Editing a minibinder against a mycobacterial GntR-type protein

The target is an HTH GntR-type domain-containing protein from Mycobacterium sp. NAZ190054, possibly a single domain of it. Its site is mostly helical, with nonpolar side chains bordered by polar and charged ones.

Target sequence: MMREMIVSGEVGPGQQLKQRDLAARFGVSQTPIREALRRLEAEGLVVNDINRGATVALSRRTAAEDHGQVRASLESLAARLAAQQITAEEVDELRSMNAIMAVMNENHPGYAAANQRFHFKICEYARTPILMSLMRMMWQSILLGPMSTRAHRESWLQHERLIDALAAHDGQLAARIVYEHVLGHPPEGDFF

Starting binder, a 63-residue design with two helices: MSDEQLFLLLRFYREAARELIEIYMGDPSDDVKKQLRKIILMLDKKIQKIIEEIEREAEEASQ

Here is the predicted structure of the unmutated complex.
């Protein structure tokens, strides 16, 4: 349970883990909580900090996951904005781009560039130059590579679902689909 | 992730937060404002985590 809280992100890196609060939350005494914290510390998921006591460990892997969340959030905003004003002609263009990707396989040397152009085209339809600039910085950055290892067929189907949501002018659905597409899993808690 | 990559992330997150605040100040629809507020708060939280990691590493290196 406590490991699941850390894995799920309910208790984030650097956040203090007070034994009394955890004991009250789980309806148990502090003894099983103390043992659980000791086990998590042995696993490297908790560190004891002189000034803050037991805290969730920050790692370089956590920074990479944080960047993925930022990418997913920015692209989901672009999709929401695009859905508000996308035209039927622009929807047709996205479908044509996705159809081209469908006849490629992921080993085709042009696939990554085609996928990038698809995502950037959606941001173009959001008609927000500031957001396009942020997208360029993020995608041209040496910060991190793609987050997902999803199969080509699954990715193509997610693109089609996204296009359908855009065509329906359903900004909330479009944003959710993009978030899951980019990050590889659904958002935690109440999504936008 | 290298220390250089952490500093690049920090710079990008600060720039992104500043630019998203500008979009927010342009008075978009309520749904867009809600999403922007959540993204800006998320960026602030991640910025603080990176700053704390940098400070912790610097303290450990000085010992």
């Amino acid at each position: 349970m406590m490991r699941e809280m850390i894995v799920s992100g309910e208790v984030g890196p650097g956040q203090q883990l007070k034994q009394r609060d955890l004991a009250a939350r789980f309806g148990v005494s502090q003894t099983p909580i103390r043992e659980a914290l000791r086990r998590l510390e042995a696993e490297g998921l908790v560190v004891n900090d002189i000034n803050r006591g037991a805290t969730v460990a920050l790692s370089r892997r956590t920074a990479a996951e944080d960047h993925g969340q930022v990418r997913a959030s920015l692209e989901s905003l672009a999709a929401r904005l695009a859905a508000q004003q996308i035209t039927a002609e622009e929807v047709d263009e996205l479908r044509s781009m996705n159809a081209i990707m469908a006849v490629m396989n992921e080993n085709h040397p042009g696939y990554a560039a085609a996928n990038q152009r698809f995502h950037f085209k959606i941001c173009e339809y959001a008609r927000t130059p500031i957001l396009m600039s942020l997208m360029r910085m993020m995608w041209q950055s040496i910060l991190l590579g793609p987050m997902s290892t999803r199969a080509h067929r699954e990715s193509w189907l997610q693109h089609e679902r996204l296009i359908d949501a855009l065509a329906a002018h359903d900004g909330q659905l479009a944003a959710r689909i993009v978030y899951e597409h980019v990050l590889g899993h659904p958002p935690e808690g109440d999504f936008f | 992730m290298s220390d250089e990559q952490l500093f690049l992330l920090l710079r990008f997150y600060r720039e992104a937060a500043r630019e998203l605040i500008e979009i927010y100040m342009g008075d978009p629809s309520d749904d867009v404002k809600k999403q922007l507020r959540k993204i800006i708060l998320m960026l602030d939280k991640k910025i603080q985590k990176i700053i704390e990691e940098i400070e912790r590493e610097a303290e450990e290196a000085s010992q």

All structures and outcomes here come from prediction, and none is a laboratory measurement. Each round edits the baseline, the best design so far, and is compared with it.

Round 1. What follows from changing glutamine 5 to aspartate and leucine 9 to alanine in the binder's first helix?

Result: The variant is predicted to bind worse and is dropped. Gln5 had no lasting contact, while Leu9 lay against target His67. The new complex cannot be modelled with confidence, so lost packing at position 9 is only a possible cause.

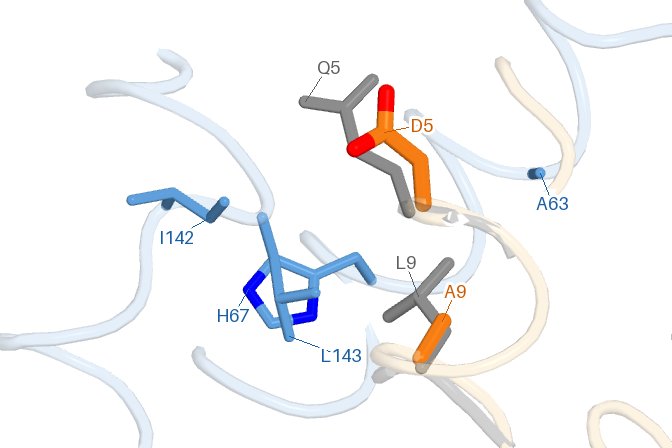
Glutamine 5 to aspartate and leucine 9 to alanine, overlaid on the earlier pose near target Ala63, His67, Ile142 and Leu143, with old side chains gray, new ones orange and target residues blue. Each close-up shows one of several predicted models, with close polar atoms joined by dashes; only those that persist from model to model count as bonds in the text.

Round 2. How does glutamate 19 to methionine, in the first helix, fare?

Result: It is predicted to boost binding greatly and becomes the baseline. Glu19 touched only target Ile130, whereas Met19 also reaches Ser133, Leu134 and Met137. A flexible, uncharged chain probably suits this largely nonpolar patch better than a carboxylate. Binder Glu22 also settles against Ile130, while binder Met1 leaves target Ala63.

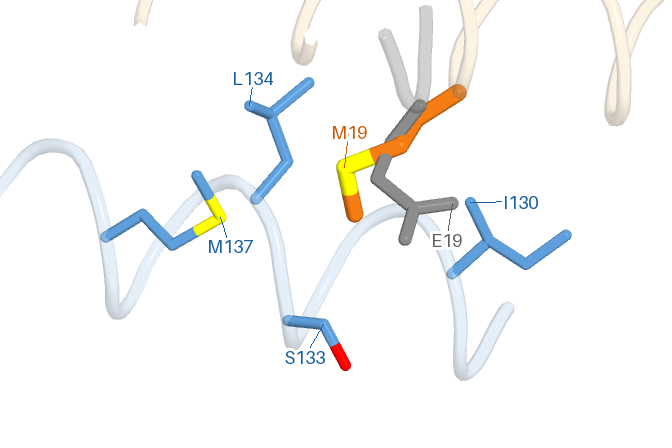
Glutamate 19 to methionine, with target Ile130, Ser133, Leu134 and Met137.

Round 3. What about leucine 8 to lysine in the first helix, with lysine 49 to arginine in the second?

Result: The pair comes out ahead in the prediction, and both edits are kept. Position 8 has no stable contact in either design. Arg49 trades the lysine's salt bridge to target Asp66 for packing against the loop at Pro13 and Gly14, and binder Leu6 meets target Leu58. Arginine's reach may help, but neither edit is tested alone.

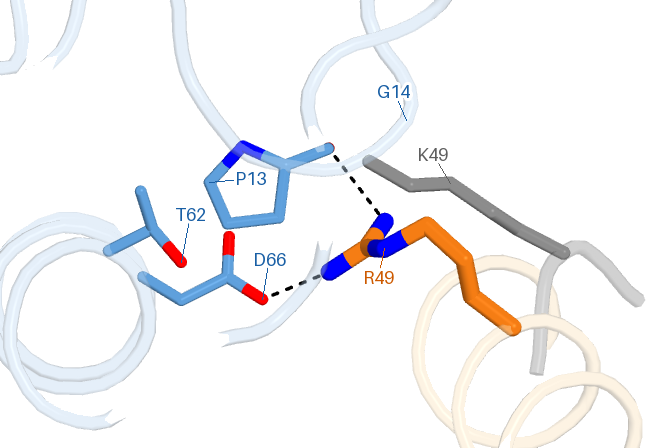
Lysine 49 to arginine, with target Pro13, Gly14, Thr62 and Asp66.

Round 4. Suppose isoleucine 23 goes to asparagine in the first helix, and lysine 34 to aspartate in the second. What happens?

Result: The design is predicted to bind far worse, so the baseline stays. Ile23 rested on target Thr128, Ile130 and Leu131, but Asn23 only grazes Thr128 and Ile130. Position 34 loses just a faint touch on target Phe192, which makes the polar residue at 23 the likelier cause. A new salt bridge from binder Asp31 to target Arg80 does not compensate.

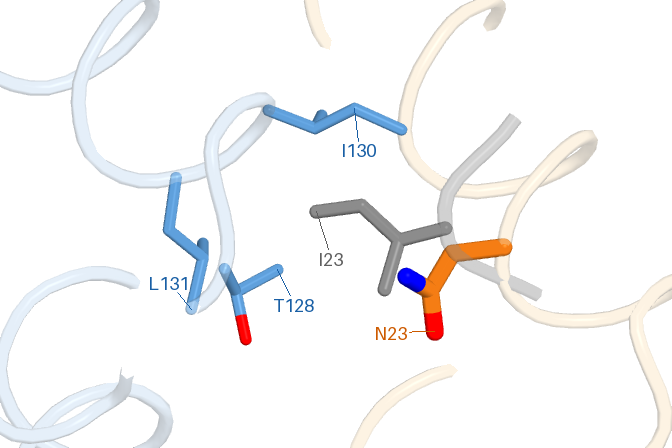
Isoleucine 23 to asparagine, with target Thr128, Ile130 and Leu131.

Round 5. What is the effect of methionine 19 to lysine, with glutamine 35 to methionine in the second helix?

Result: These edits are predicted to impair binding and are discarded. Lys19 keeps target Ile130 and Leu134 but loses Ser133 and Met137. Met35 preserves the glutamine's packing on target Leu77, Arg80 and Phe192, yet lacks its hydrogen bonds to Ser76 and Arg80. Either loss could matter.

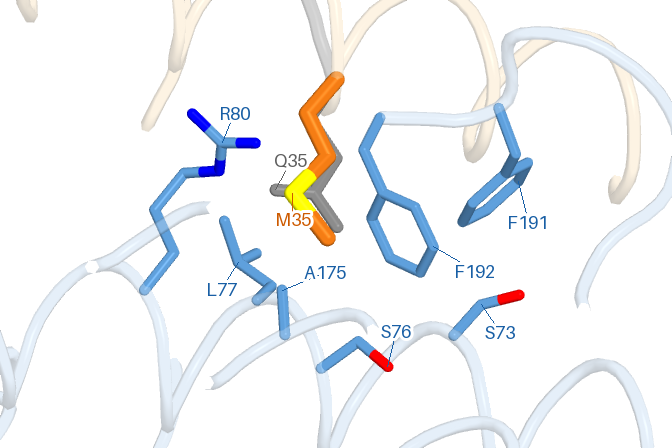
Glutamine 35 to methionine, with target Ser73, Ser76, Leu77, Arg80 and their neighbors.

Round 6. How does the second helix take leucine 36 to glutamine and isoleucine 50 to leucine?

Result: The variant falls far behind in the prediction and is set aside. No reliable pose emerges. Leu36 had sat against target Leu77, while Ile50 merely brushed Leu58, so disturbing the leucine-to-leucine contact is the more plausible cause.

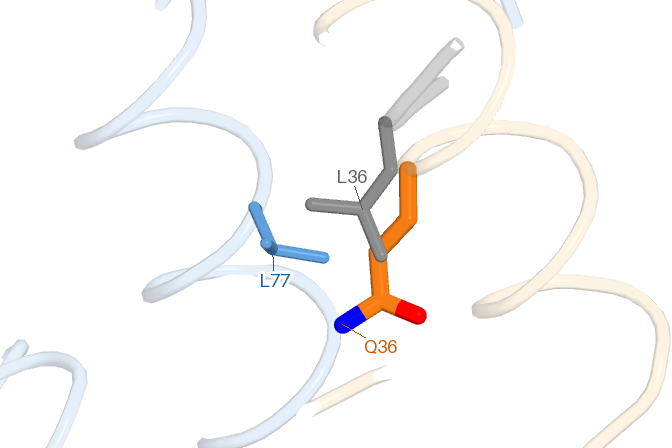
Leucine 36 to glutamine, with target Leu77.

Round 7. What comes of leucine 6 to threonine and tyrosine 13 to leucine, both in the first helix?

Result: Together they are predicted to destabilize the complex severely, and neither is kept. Thr6 gives up the contact with target Leu58. Leu13 scarcely reaches target Val70, against which the tyrosine lay, and binder Lys46 loses Val70 too. Binder Phe12 picks up that valine, but the smaller side chains seem to leave the interface underfilled.

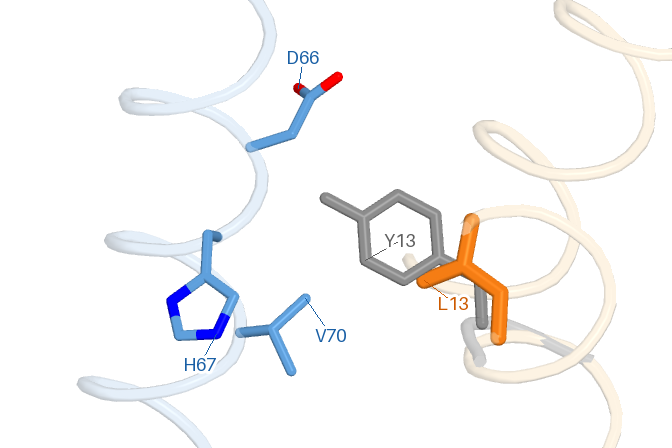
Tyrosine 13 to leucine, with target Asp66, His67 and Val70.

Round 8. What does leucine 36 to tryptophan do on its own?

Result: It is predicted to diminish binding sharply, leaving the baseline in place. Again there is no trustworthy pose. Tryptophan is hydrophobic but bulky, so this outcome and round 6 together suggest that the space beside target Leu77 calls for both a nonpolar side chain and a modest size.

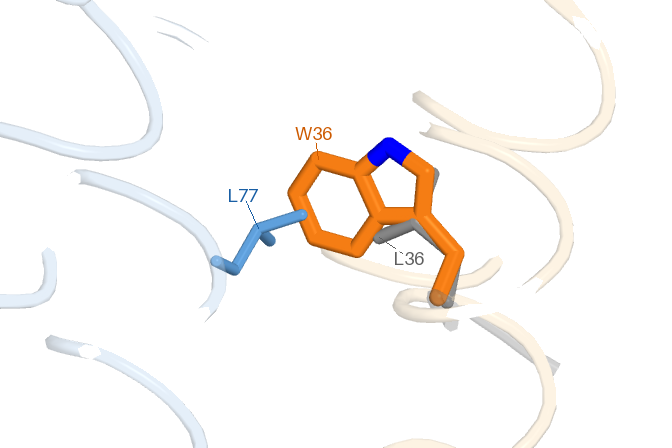
Leucine 36 to tryptophan, overlaid on the earlier pose beside target Leu77.

Round 9. How does lysine 46 to glutamine, in the second helix, compare?

Result: This design is predicted to bind worse and is not retained. Lys46 made a salt bridge with target Asp66, hydrogen-bonded to Gln69 and packed against Asp66 and Val70. Gln46 keeps only the packing on Asp66. Those losses may explain the drop, though they do not show that a charge is required.

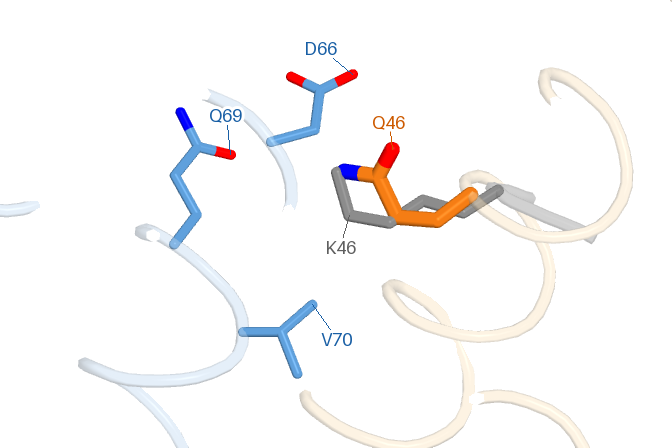
Lysine 46 to glutamine, with target Asp66, Gln69 and Val70.

Round 10. What happens with methionine 19 to leucine and glutamine 35 to tyrosine?

Result: The pair comes out far behind in the prediction and is dropped. Leu19, like the lysine before it, misses target Ser133 and Met137, suggesting that being nonpolar is not enough to cover this patch. Tyr35 exchanges the hydrogen bonds to target Ser76 and Arg80 for one to the backbone of Ser73. The binder also shifts, perhaps to accommodate the ring.

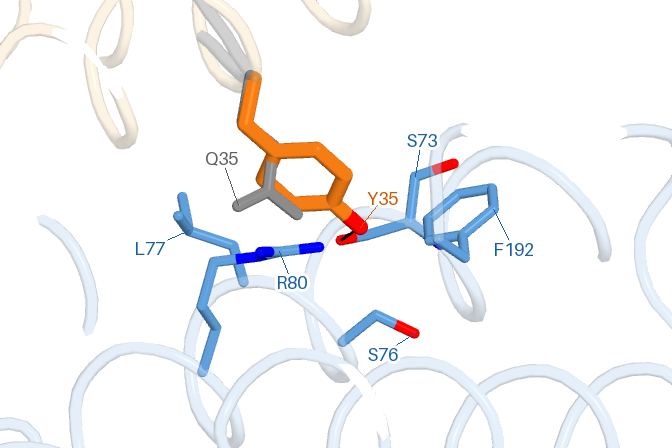
Glutamine 35 to tyrosine, with the old binder overlaid on the new pose near target Ser73, Ser76, Leu77, Arg80 and Phe192.

Round 11. And leucine 20 to histidine in the first helix, with serine 29 to glutamine in the connecting loop?

Result: They are predicted to impair binding heavily, so the baseline holds. Leu20 nestled against target Leu74 and Leu134, which His20 hardly contacts, and a polar ring is probably a poor match there. Gln29 loses the serine's hydrogen bond to target Gln84, and the pose moves. The two effects cannot be separated.

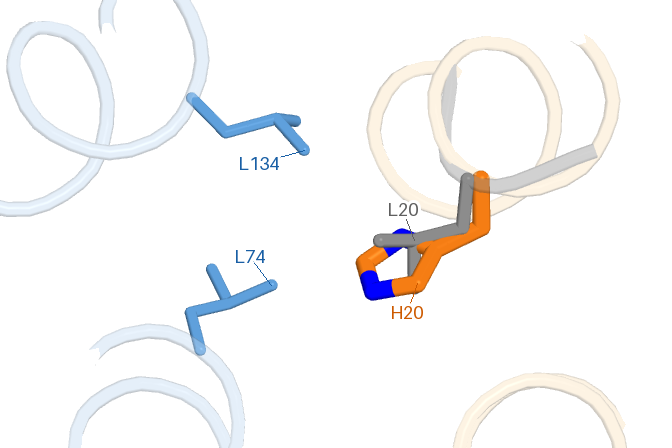
Leucine 20 to histidine, with the old binder overlaid on the new pose near target Leu74 and Leu134.

Round 12. What follows from glutamate 22 to valine in the first helix and isoleucine 50 to tyrosine in the second?

Result: Predicted binding is about the same, and the edits are not adopted. Val22 touches target Ile130 as the glutamate did. Tyr50 firms up the contact with target Leu58 and hydrogen-bonds to Asp66. These gains may be offset elsewhere, as binder Met19 loses target Met137 and binder Ile23 loses Leu131.

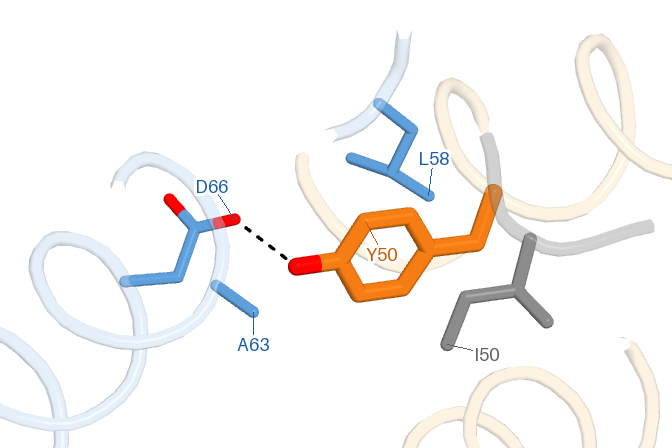
Isoleucine 50 to tyrosine, with target Leu58, Ala63 and Asp66.

Round 13. How does alanine 16 to glutamate, in the first helix, turn out?

Result: The edit is predicted to destabilize the complex greatly and is discarded. Ala16 sat against target Leu134, and the variant cannot be placed with confidence. Glutamate probably brings too much bulk, or an unpaired charge, into a close nonpolar space.

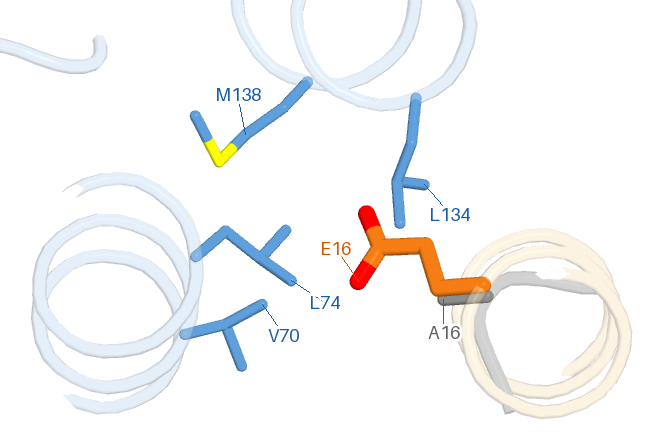
Alanine 16 to glutamate, overlaid on the earlier pose near target Val70, Leu74, Leu134 and Met138.

Round 14. What about phenylalanine 12 to leucine in the first helix, with lysine 46 to isoleucine in the second?

Result: The design is predicted to bind better and becomes the baseline. Leu12 keeps target Met137 and Met138 but releases His67 and Leu134. Binder Tyr13 now lies against His67 and hydrogen-bonds to it, possibly using room the phenyl ring vacated. Ile46 retains only packing on target Asp66, just as glutamine did, so the salt bridge appears dispensable here. Isoleucine's nonpolar character may help, or Leu12 may outweigh a loss at 46.

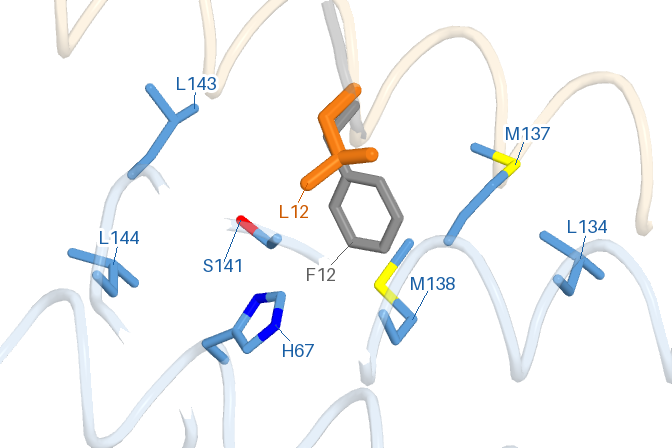
Phenylalanine 12 to leucine, with target His67, Leu134, Met137, Met138 and their neighbors.

Round 15. What do leucine 9 to phenylalanine and glutamate 22 to methionine do in the first helix?

Result: The prediction is essentially level, and the baseline stays. Leu9, by now against target Leu143 and Leu144, gives way to a ring that contacts His67, apparently an even trade. Met22 keeps the contact with target Ile130, which seems to accept varied side chains from this position.

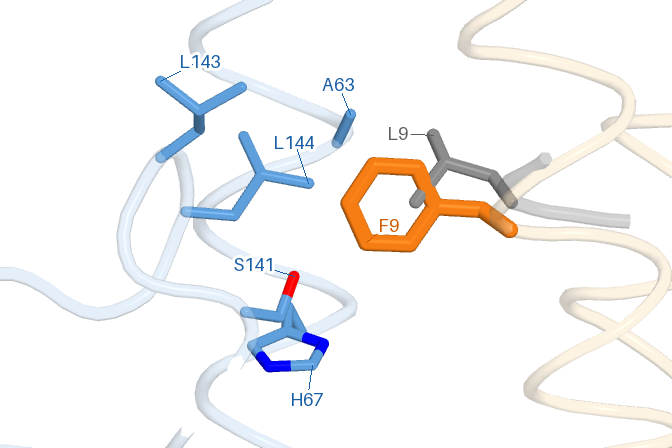
Leucine 9 to phenylalanine, with target Ala63, His67, Ser141, Leu143 and Leu144.

Round 16. How does lysine 8 to arginine, in the first helix, fare?

Result: Predicted binding hardly changes, so lysine remains. In this baseline Lys8 leans on target Leu143, which Arg8 only skims. The charge is preserved, and the weakened contact seems to matter little.

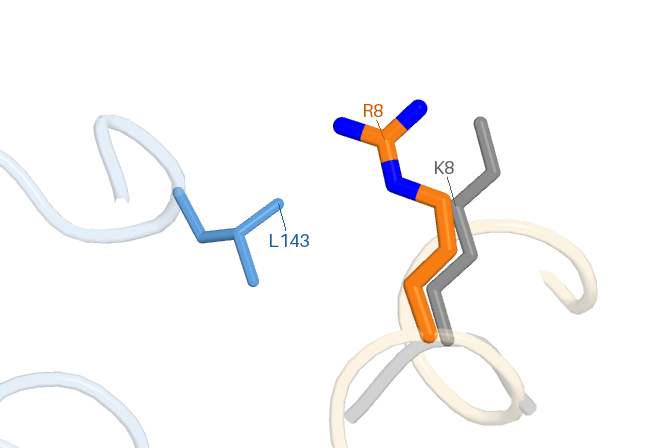
Lysine 8 to arginine, with target Leu143.

Round 17. What comes of glutamate 15 to glutamine in the first helix and lysine 34 to arginine in the second?

Result: The variant roughly ties in the prediction and is not kept. Gln15 rests on target Met137 as Glu15 did, suggesting that this contact does not need the charge. Arg34 loses the lysine's marginal contact with target Phe192, while binder Ile39 picks that residue up.

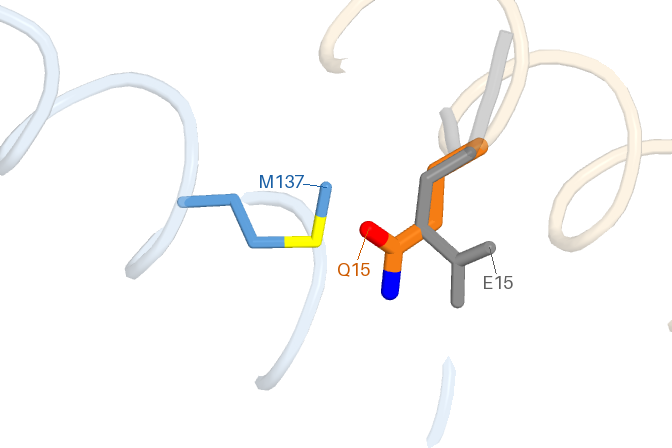
Glutamate 15 to glutamine, with target Met137.

Round 18. What does glutamate 59 to leucine, late in the second helix, do?

Result: It makes no clear difference to predicted binding and is not adopted. Glu59 lay near the like-charged target Asp49, and Leu59 forms no lasting contact. Any repulsion it removes was probably weak.

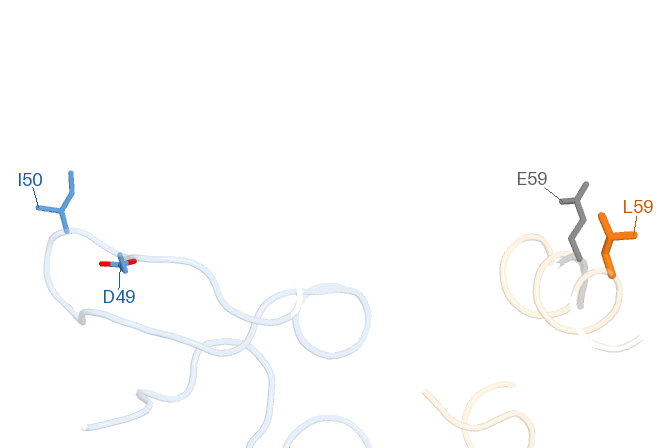
Glutamate 59 to leucine, with target Asp49 and Ile50.

The best design is that of round 14, which has a confidently modelled interface and is predicted to bind far better than the start. It carries leucine 8 to lysine, phenylalanine 12 to leucine, glutamate 19 to methionine, lysine 46 to isoleucine and lysine 49 to arginine.

Final sequence: MSDEQLFKLLRLYREAARMLIEIYMGDPSDDVKKQLRKIILMLDKIIQRIIEEIEREAEEASQ

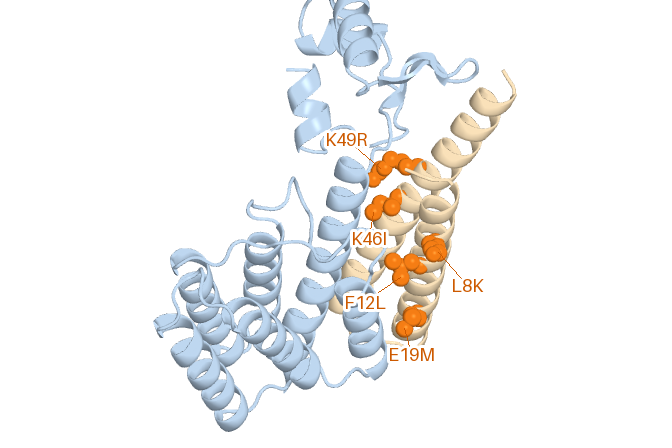
The final complex, with the target pale blue, the binder pale orange and side chains that differ from the start as orange spheres.

The predictions favor a first helix that covers the target's nonpolar surface from Ile130 to Met138. Methionine at binder position 19 has the clearest support. Alongside it they favor small Ala16 and aliphatic Leu20 and Ile23, with Tyr13 reaching target His67 and Val70. In the second helix they favor Leu36 against target Leu77 and a glutamine at 35 that hydrogen-bonds to target Ser76 and Arg80. Much of this evidence comes from paired edits, as does the support for binder Lys8, Leu12, Ile46 and Arg49.

Binder positions 15, 22, 50 and 59 look tolerant. The predictions argue against polar or charged residues at 16, 19, 20, 23 and 36, large rings at 35 and 36, glutamine at 46, and smaller side chains at 9 and 13.